Editing a minibinder against a DUF3168 domain-containing protein

The target was a DUF3168 domain-containing protein from Comamonadaceae.

Target sequence: MTLEVLMVTVLKPLVEGRVFPDVAPEASPLPRLVYQQVGGRALSFVGNELPDLENARMQIAAWARTRAEAKTLIKQAEAALIQAGALQVEPAGASISHFEEDTGLYGSYQDFSIWSDR

Starting binder: SEEEEAEKRANELLRYIERMPERDKKMLKKLSSKAFEFFFEKLKEKGKYSDKTLEFFRKKLKAFLKSQ

Predicted starting complex, target first:
């Protein structure tokens, strides 16, 4: 199971399945989560003596109708990812607020460093 | 002794680390404490090594990475 699939599986319950790579479809329901891998690296070892690991830097955006909802959602995403036993997750900085004037929606962005077994 | 065999196996594990490209060793050196423990959790899940072997390997790996 890939790091991305594990991450999405963890996040989906928060938003009734509305987790999208890169960009959400136009007029997607709210609240929703959008993610983008912005970095990453693999550790692979010869043989089967040591665990192969994968790291991704994931930028996750929580979108909602209000500032408070977006902030709550990104915090819920962080907690869920940290608590998932199959992943090791650390926030890479604080969340950043954004208001998108075209849609009138509030976004909260946060990067995460995520390790997974390969 | 059992302790000597555990340390011998820990040395064998360290050789896999020593043979890594320098780029990868630098990445290991920069792991957070939590990411380092995640590596050992996954190593333990393989079920191939005694707790004593893993204890020796942890110490040897930390010392090795400090020397890099």

All structures and outcomes described here were predicted by computation, and none was measured.

The Y16F/K46H variant's predicted affinity fell sharply from that of the starting binder, the initial reference. Binder K46 had hydrogen-bonded to target N48 and lain along the E49–P51 loop, whereas the shorter histidine reached only P51. F16 kept target E49 but lost L50. A weaker hold on this loop probably contributed.

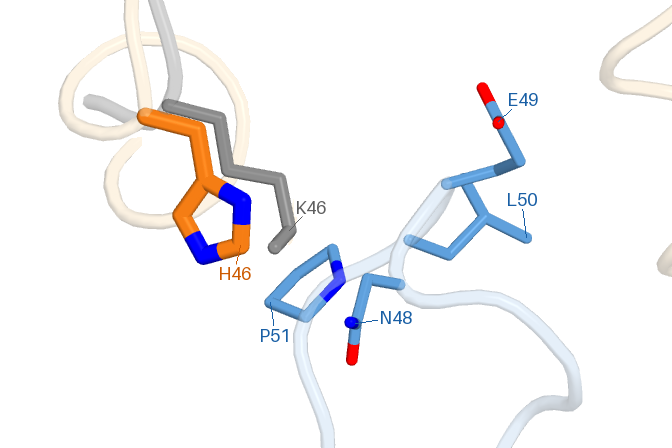
K46H beside target N48, E49, L50 and P51, with the old side chain gray, the new one orange and target residues blue. Throughout, dashed lines are the polar contacts of just the one model drawn; the description keeps to bonds found in a majority of the models.

The D24Y/L43V/Y49I variant's affinity was estimated to be far below the reference's. Binder Y24 lost the aspartate's salt bridge to target R41, and I49 could not replace the tyrosine's hydrogen bonds to target E49. Binder V43 still touched target L50 and P51, so the polar losses were the likelier cause.

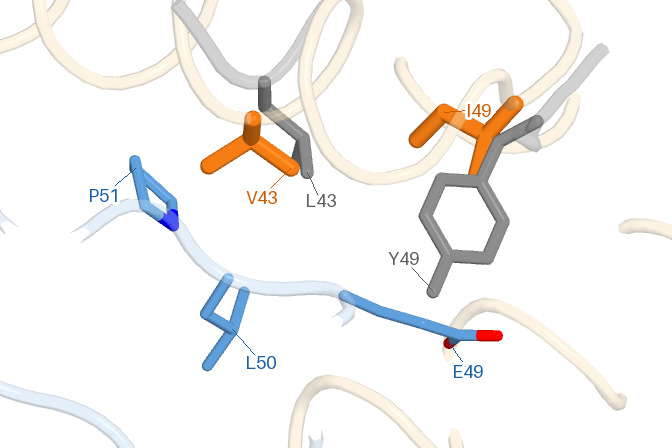
L43V and Y49I beside target E49, L50 and P51.

Introduced into the binder, K34P/F38E severely compromised predicted affinity, and no reliable binding pose emerged. Binder K34 had only grazed the target, but F38, in helix 3, had nestled among target L53, L87, Q88, W115 and S116. Glutamate suits this largely nonpolar patch poorly, and proline may also have disturbed the helix.

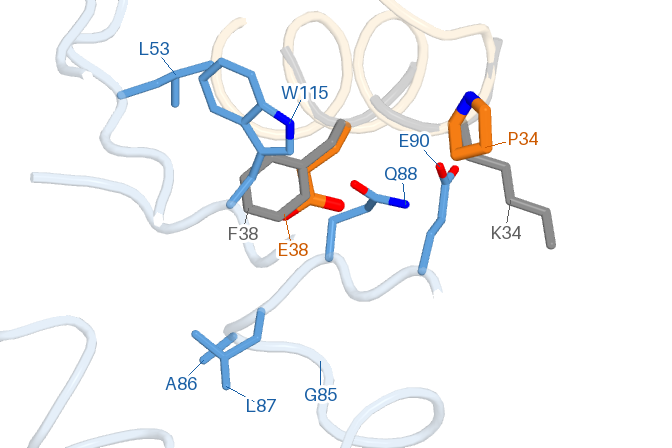
F38E and K34P, overlaid on the reference pose, near target L53, L87, Q88, E90 and W115.

With F39M/K42F, predicted affinity dropped steeply, and the binder could not be placed with confidence. Binder F39 had rested against target F45, P51 and L53, while K42 had stretched past P51 and L53 to D117. Losing the ring, the positive charge or both could have been responsible.

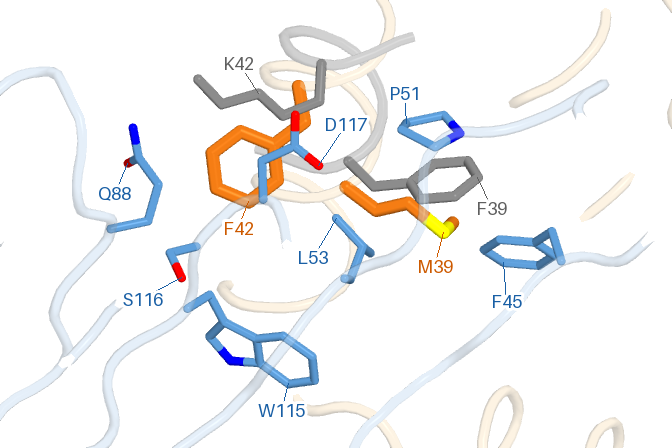
K42F and F39M near target F45, P51, L53, W115 and D117.

The M27I/L43V variant's affinity was estimated to exceed the reference's. In helix 2, I27 kept methionine's contacts with target R41, L43 and W115, and binder V43 stayed against L50 and P51. Binder K42 gained a salt bridge to target D117. Binder D24 lost its bridge to target R41, but binder R23 no longer crowded that like charge. These shifts may have helped on balance, and the design became the reference.

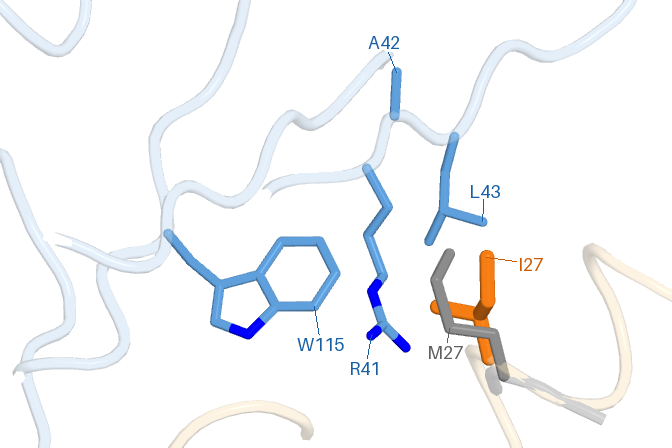
M27I beside target R41, A42, L43 and W115.

Introduced into this new reference, F39M/K42F again gave a much poorer predicted affinity, with no dependable pose. Besides removing the binder's ring from beside target F45, P51 and L53, the pair now eliminated a salt bridge to target D117, which phenylalanine cannot form.

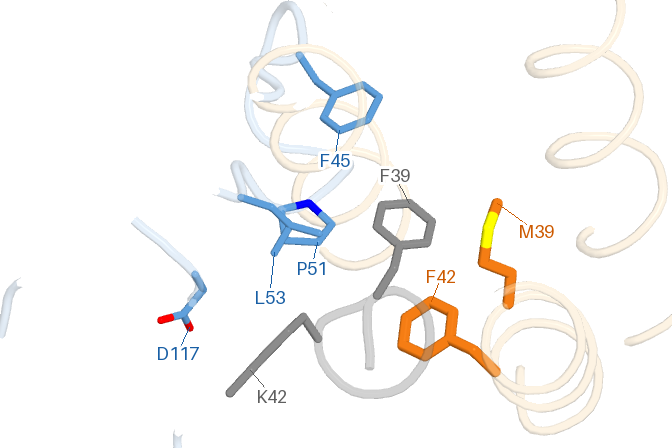
K42F and F39M, overlaid on the reference pose, near target F45, P51, L53 and D117.

The F38E/K46S variant's predicted affinity decreased greatly, and its placement was uncertain. The edits removed both the binder's ring beside target W115 and the long lysine bonded to target N48. F38E had now accompanied a large loss with different partners, suggesting that this patch disfavored a negative charge.

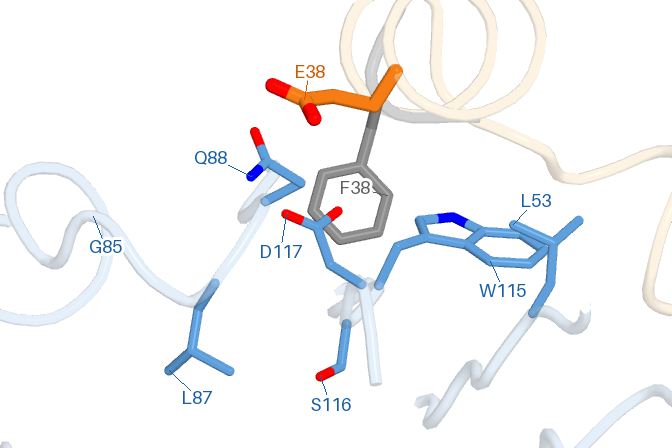
F38E near target L53, L87, Q88, W115 and D117.

The Y16E/K26R/I27M/F40M variant's affinity was estimated to be lower than the reference's. Binder E16 traded the tyrosine's packing against target V46 and E49 for a hydrogen bond to the G47 backbone. M27 touched the same residues as isoleucine, but binder R23 again approached target R41, and the D24 salt bridge returned. Binder positions 26 and 40 made no lasting contact. Lost aromatic packing or renewed repulsion may have mattered.

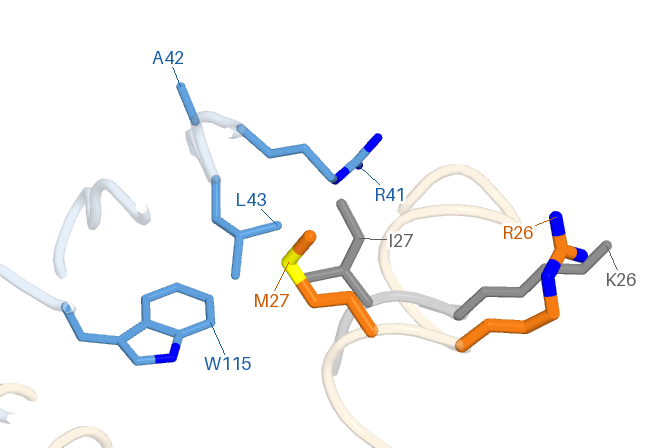
I27M and K26R near target R41, A42, L43 and W115.

Introduced together, R19I/D24L roughly conserved predicted affinity. Binder I19 reached target V46, which the arginine had not, and L24 lay against target L43 as aspartate had. The added nonpolar contact brought no evident benefit, and the reference was kept.

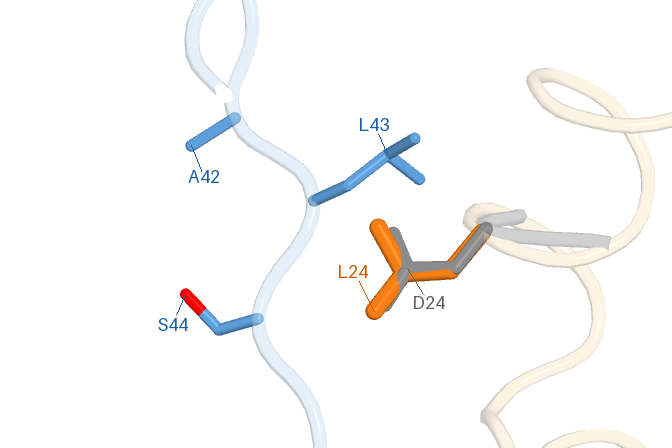
D24L beside target A42, L43 and S44.

With D24Y/F38Y, predicted affinity decreased. Binder Y24 added contact with target S44. Y38 kept Q88, W115 and S116 and hydrogen-bonded to the backbone of target A86 and D117, but lost L87. Burying a hydroxyl may have cost more than those bonds returned, although Y24 could equally have been responsible.

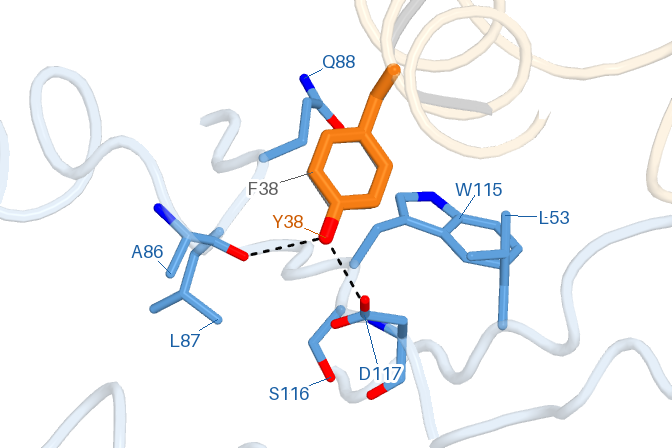
F38Y among target L53, A86, L87, Q88, W115, S116 and D117.

The M20E/K30E/L31M/E41R variant's affinity was estimated to be higher than the reference's. Both charge reversals created contacts: binder E30 formed a salt bridge with target R41, and binder R41 hydrogen-bonded to the backbone of target G85. E20 and M31 preserved packing against target F45 and W115, respectively. The new polar contacts plausibly helped, though no edit was tested alone. This design became the reference.

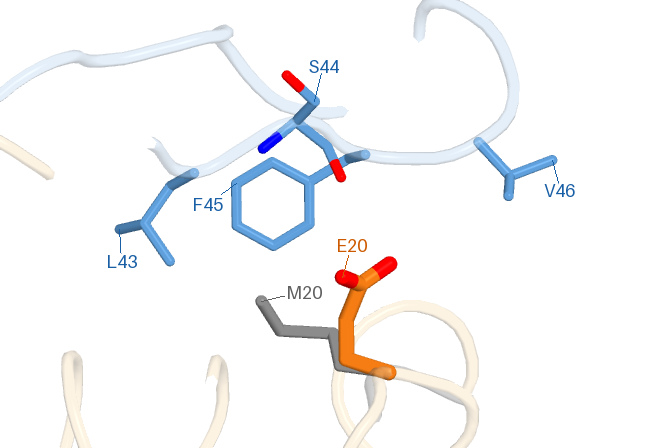
M20E beside target L43, S44, F45 and V46.

Introduced into the binder, I17P/E20K/K46F/K48E greatly compromised predicted affinity and shifted the pose. Binder I17 and E20 had touched target F45, K46 and K48 had hydrogen-bonded to the N48 backbone, and K48 had paired with target E49. All these contacts vanished. Proline in helix 1 and a negative charge facing E49 could each have helped dislodge the binder.

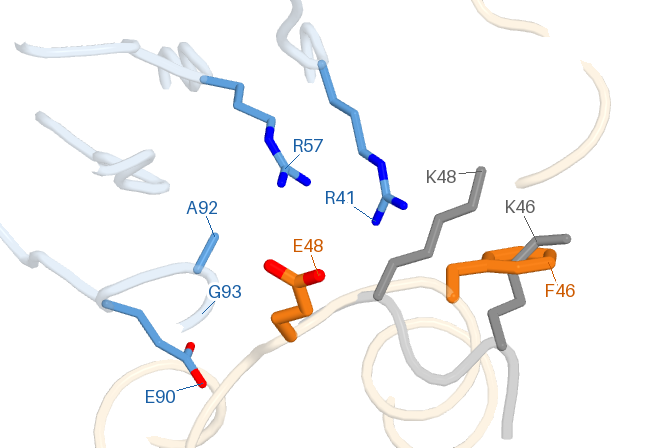
K46F and K48E, with the old binder overlaid on the new pose, near target R41, R57, E90, A92 and G93.

The I17A/D24I variant's predicted affinity decreased. Binder I17 had packed against target F45 and L50, which the small alanine scarcely reached. I24 touched F45 in place of the aspartate's contact with target L43, while binder I27 lost W115. The reduced nonpolar bulk at position 17 was a plausible cause.

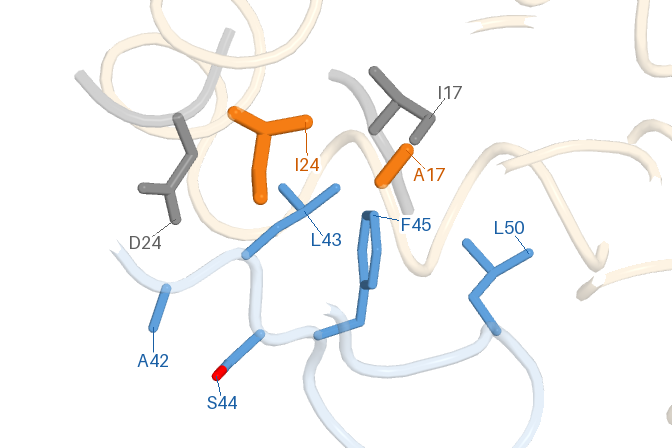
D24I and I17A near target A42, L43, S44, F45 and L50.

The Y16S/F38W/F39E/K42F variant's affinity was estimated to be much lower than the reference's, with no trustworthy pose. The edits removed the binder's ring beside target E49, enlarged the one beside W115, put a charge against F45, P51 and L53, and removed the partner of D117. Their separate effects could not be distinguished.

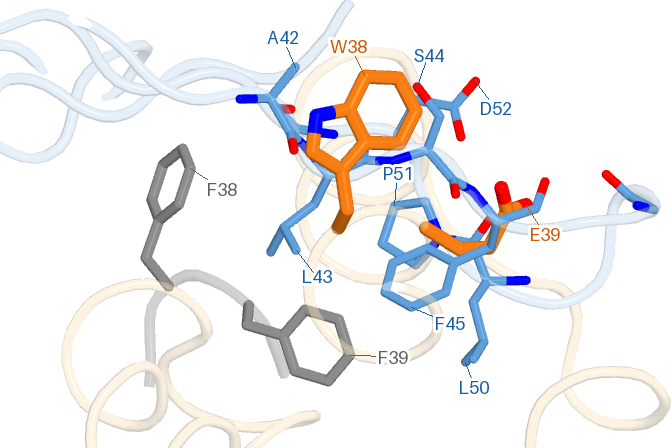
F38W and F39E, overlaid on the reference pose, near target L43, F45, L50, P51 and L53.

Introduced together, D24I/F40L/E55D improved predicted affinity. Binder I24 now spanned target L43 and F45, a hydrophobic pair well suited to isoleucine, and binder E20 gained packing and a hydrogen bond to the backbone of target V46. L40 and D55 had no stable target contact. I24 was the most direct explanation, but it had also appeared in the weaker I17A design, and indirect effects of the other edits remained possible. This design became the reference.

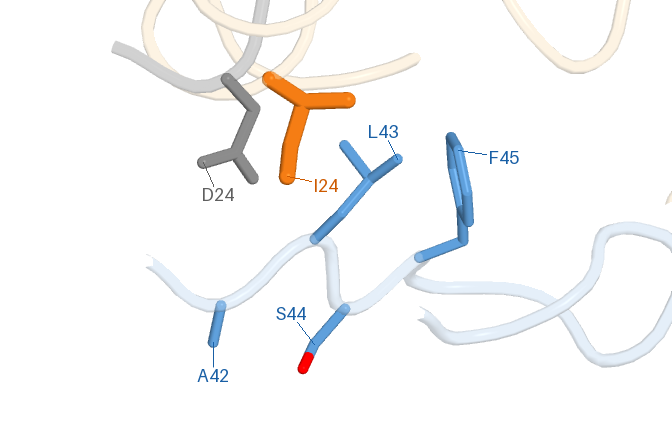
D24I beside target A42, L43, S44 and F45.

With E20M/I24D/K46S, predicted affinity decreased. Binder M20 lost target V46, D24 lost F45, and the short S46 gave up the lysine's hold on the N48–P51 loop. The salt bridge between binder E30 and target R41 also disappeared. Any of these losses could have contributed.

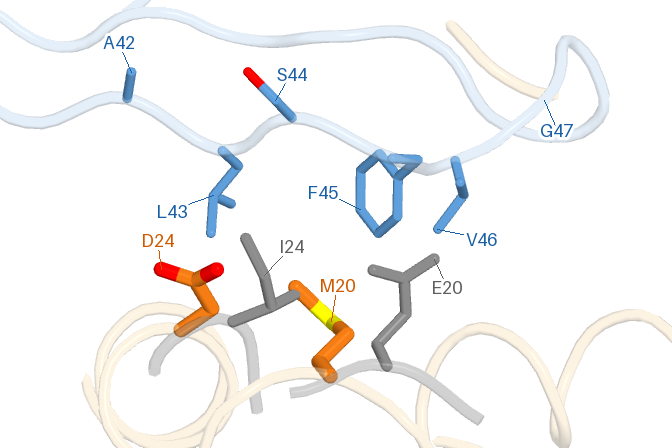
E20M and I24D near target L43, S44, F45, V46 and G47.

The best design overall was therefore the one completed by D24I/F40L/E55D, carrying M20E/D24I/M27I/K30E/L31M/F40L/E41R/L43V/E55D relative to the start. Its predicted affinity was far higher than the starting binder's, and its interface was modelled with confidence.

Final binder: SEEEEAEKRANELLRYIEREPERIKKILKEMSSKAFEFFLRKVKEKGKYSDKTLDFFRKKLKAFLKSQ

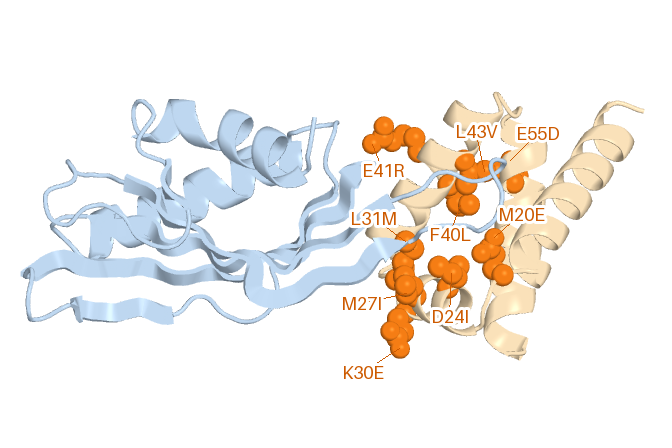
The final complex, with the target pale blue, the binder pale orange and side chains that differ from the start as orange spheres.

The predictions favored a hydrophobic center, although edits always came in groups and single-position preferences remain inferences. That center comprised binder F38 against target L53, L87 and W115, and F39 against target L43, F45, P51 and L53. Branched nonpolar side chains supported it: binder I17 on target L50, I24 on L43 and F45, I27 on L43 and W115, and V43 on P51. Binder Y16 added an aromatic ring beside target E49 and L50.

Around this center, the predictions favored long, charged side chains with matching partners: binder K42 for target D117, K46 for the N48–P51 loop, E30 for target R41, and E20 and R41 for the backbone of target V46 and G85, respectively. They disfavored designs with glutamate at binder position 38 or 39, proline in the contacting helices, alanine at 17 or tyrosine at 24, as well as those that replaced Y16, K42, K46, K48 or Y49.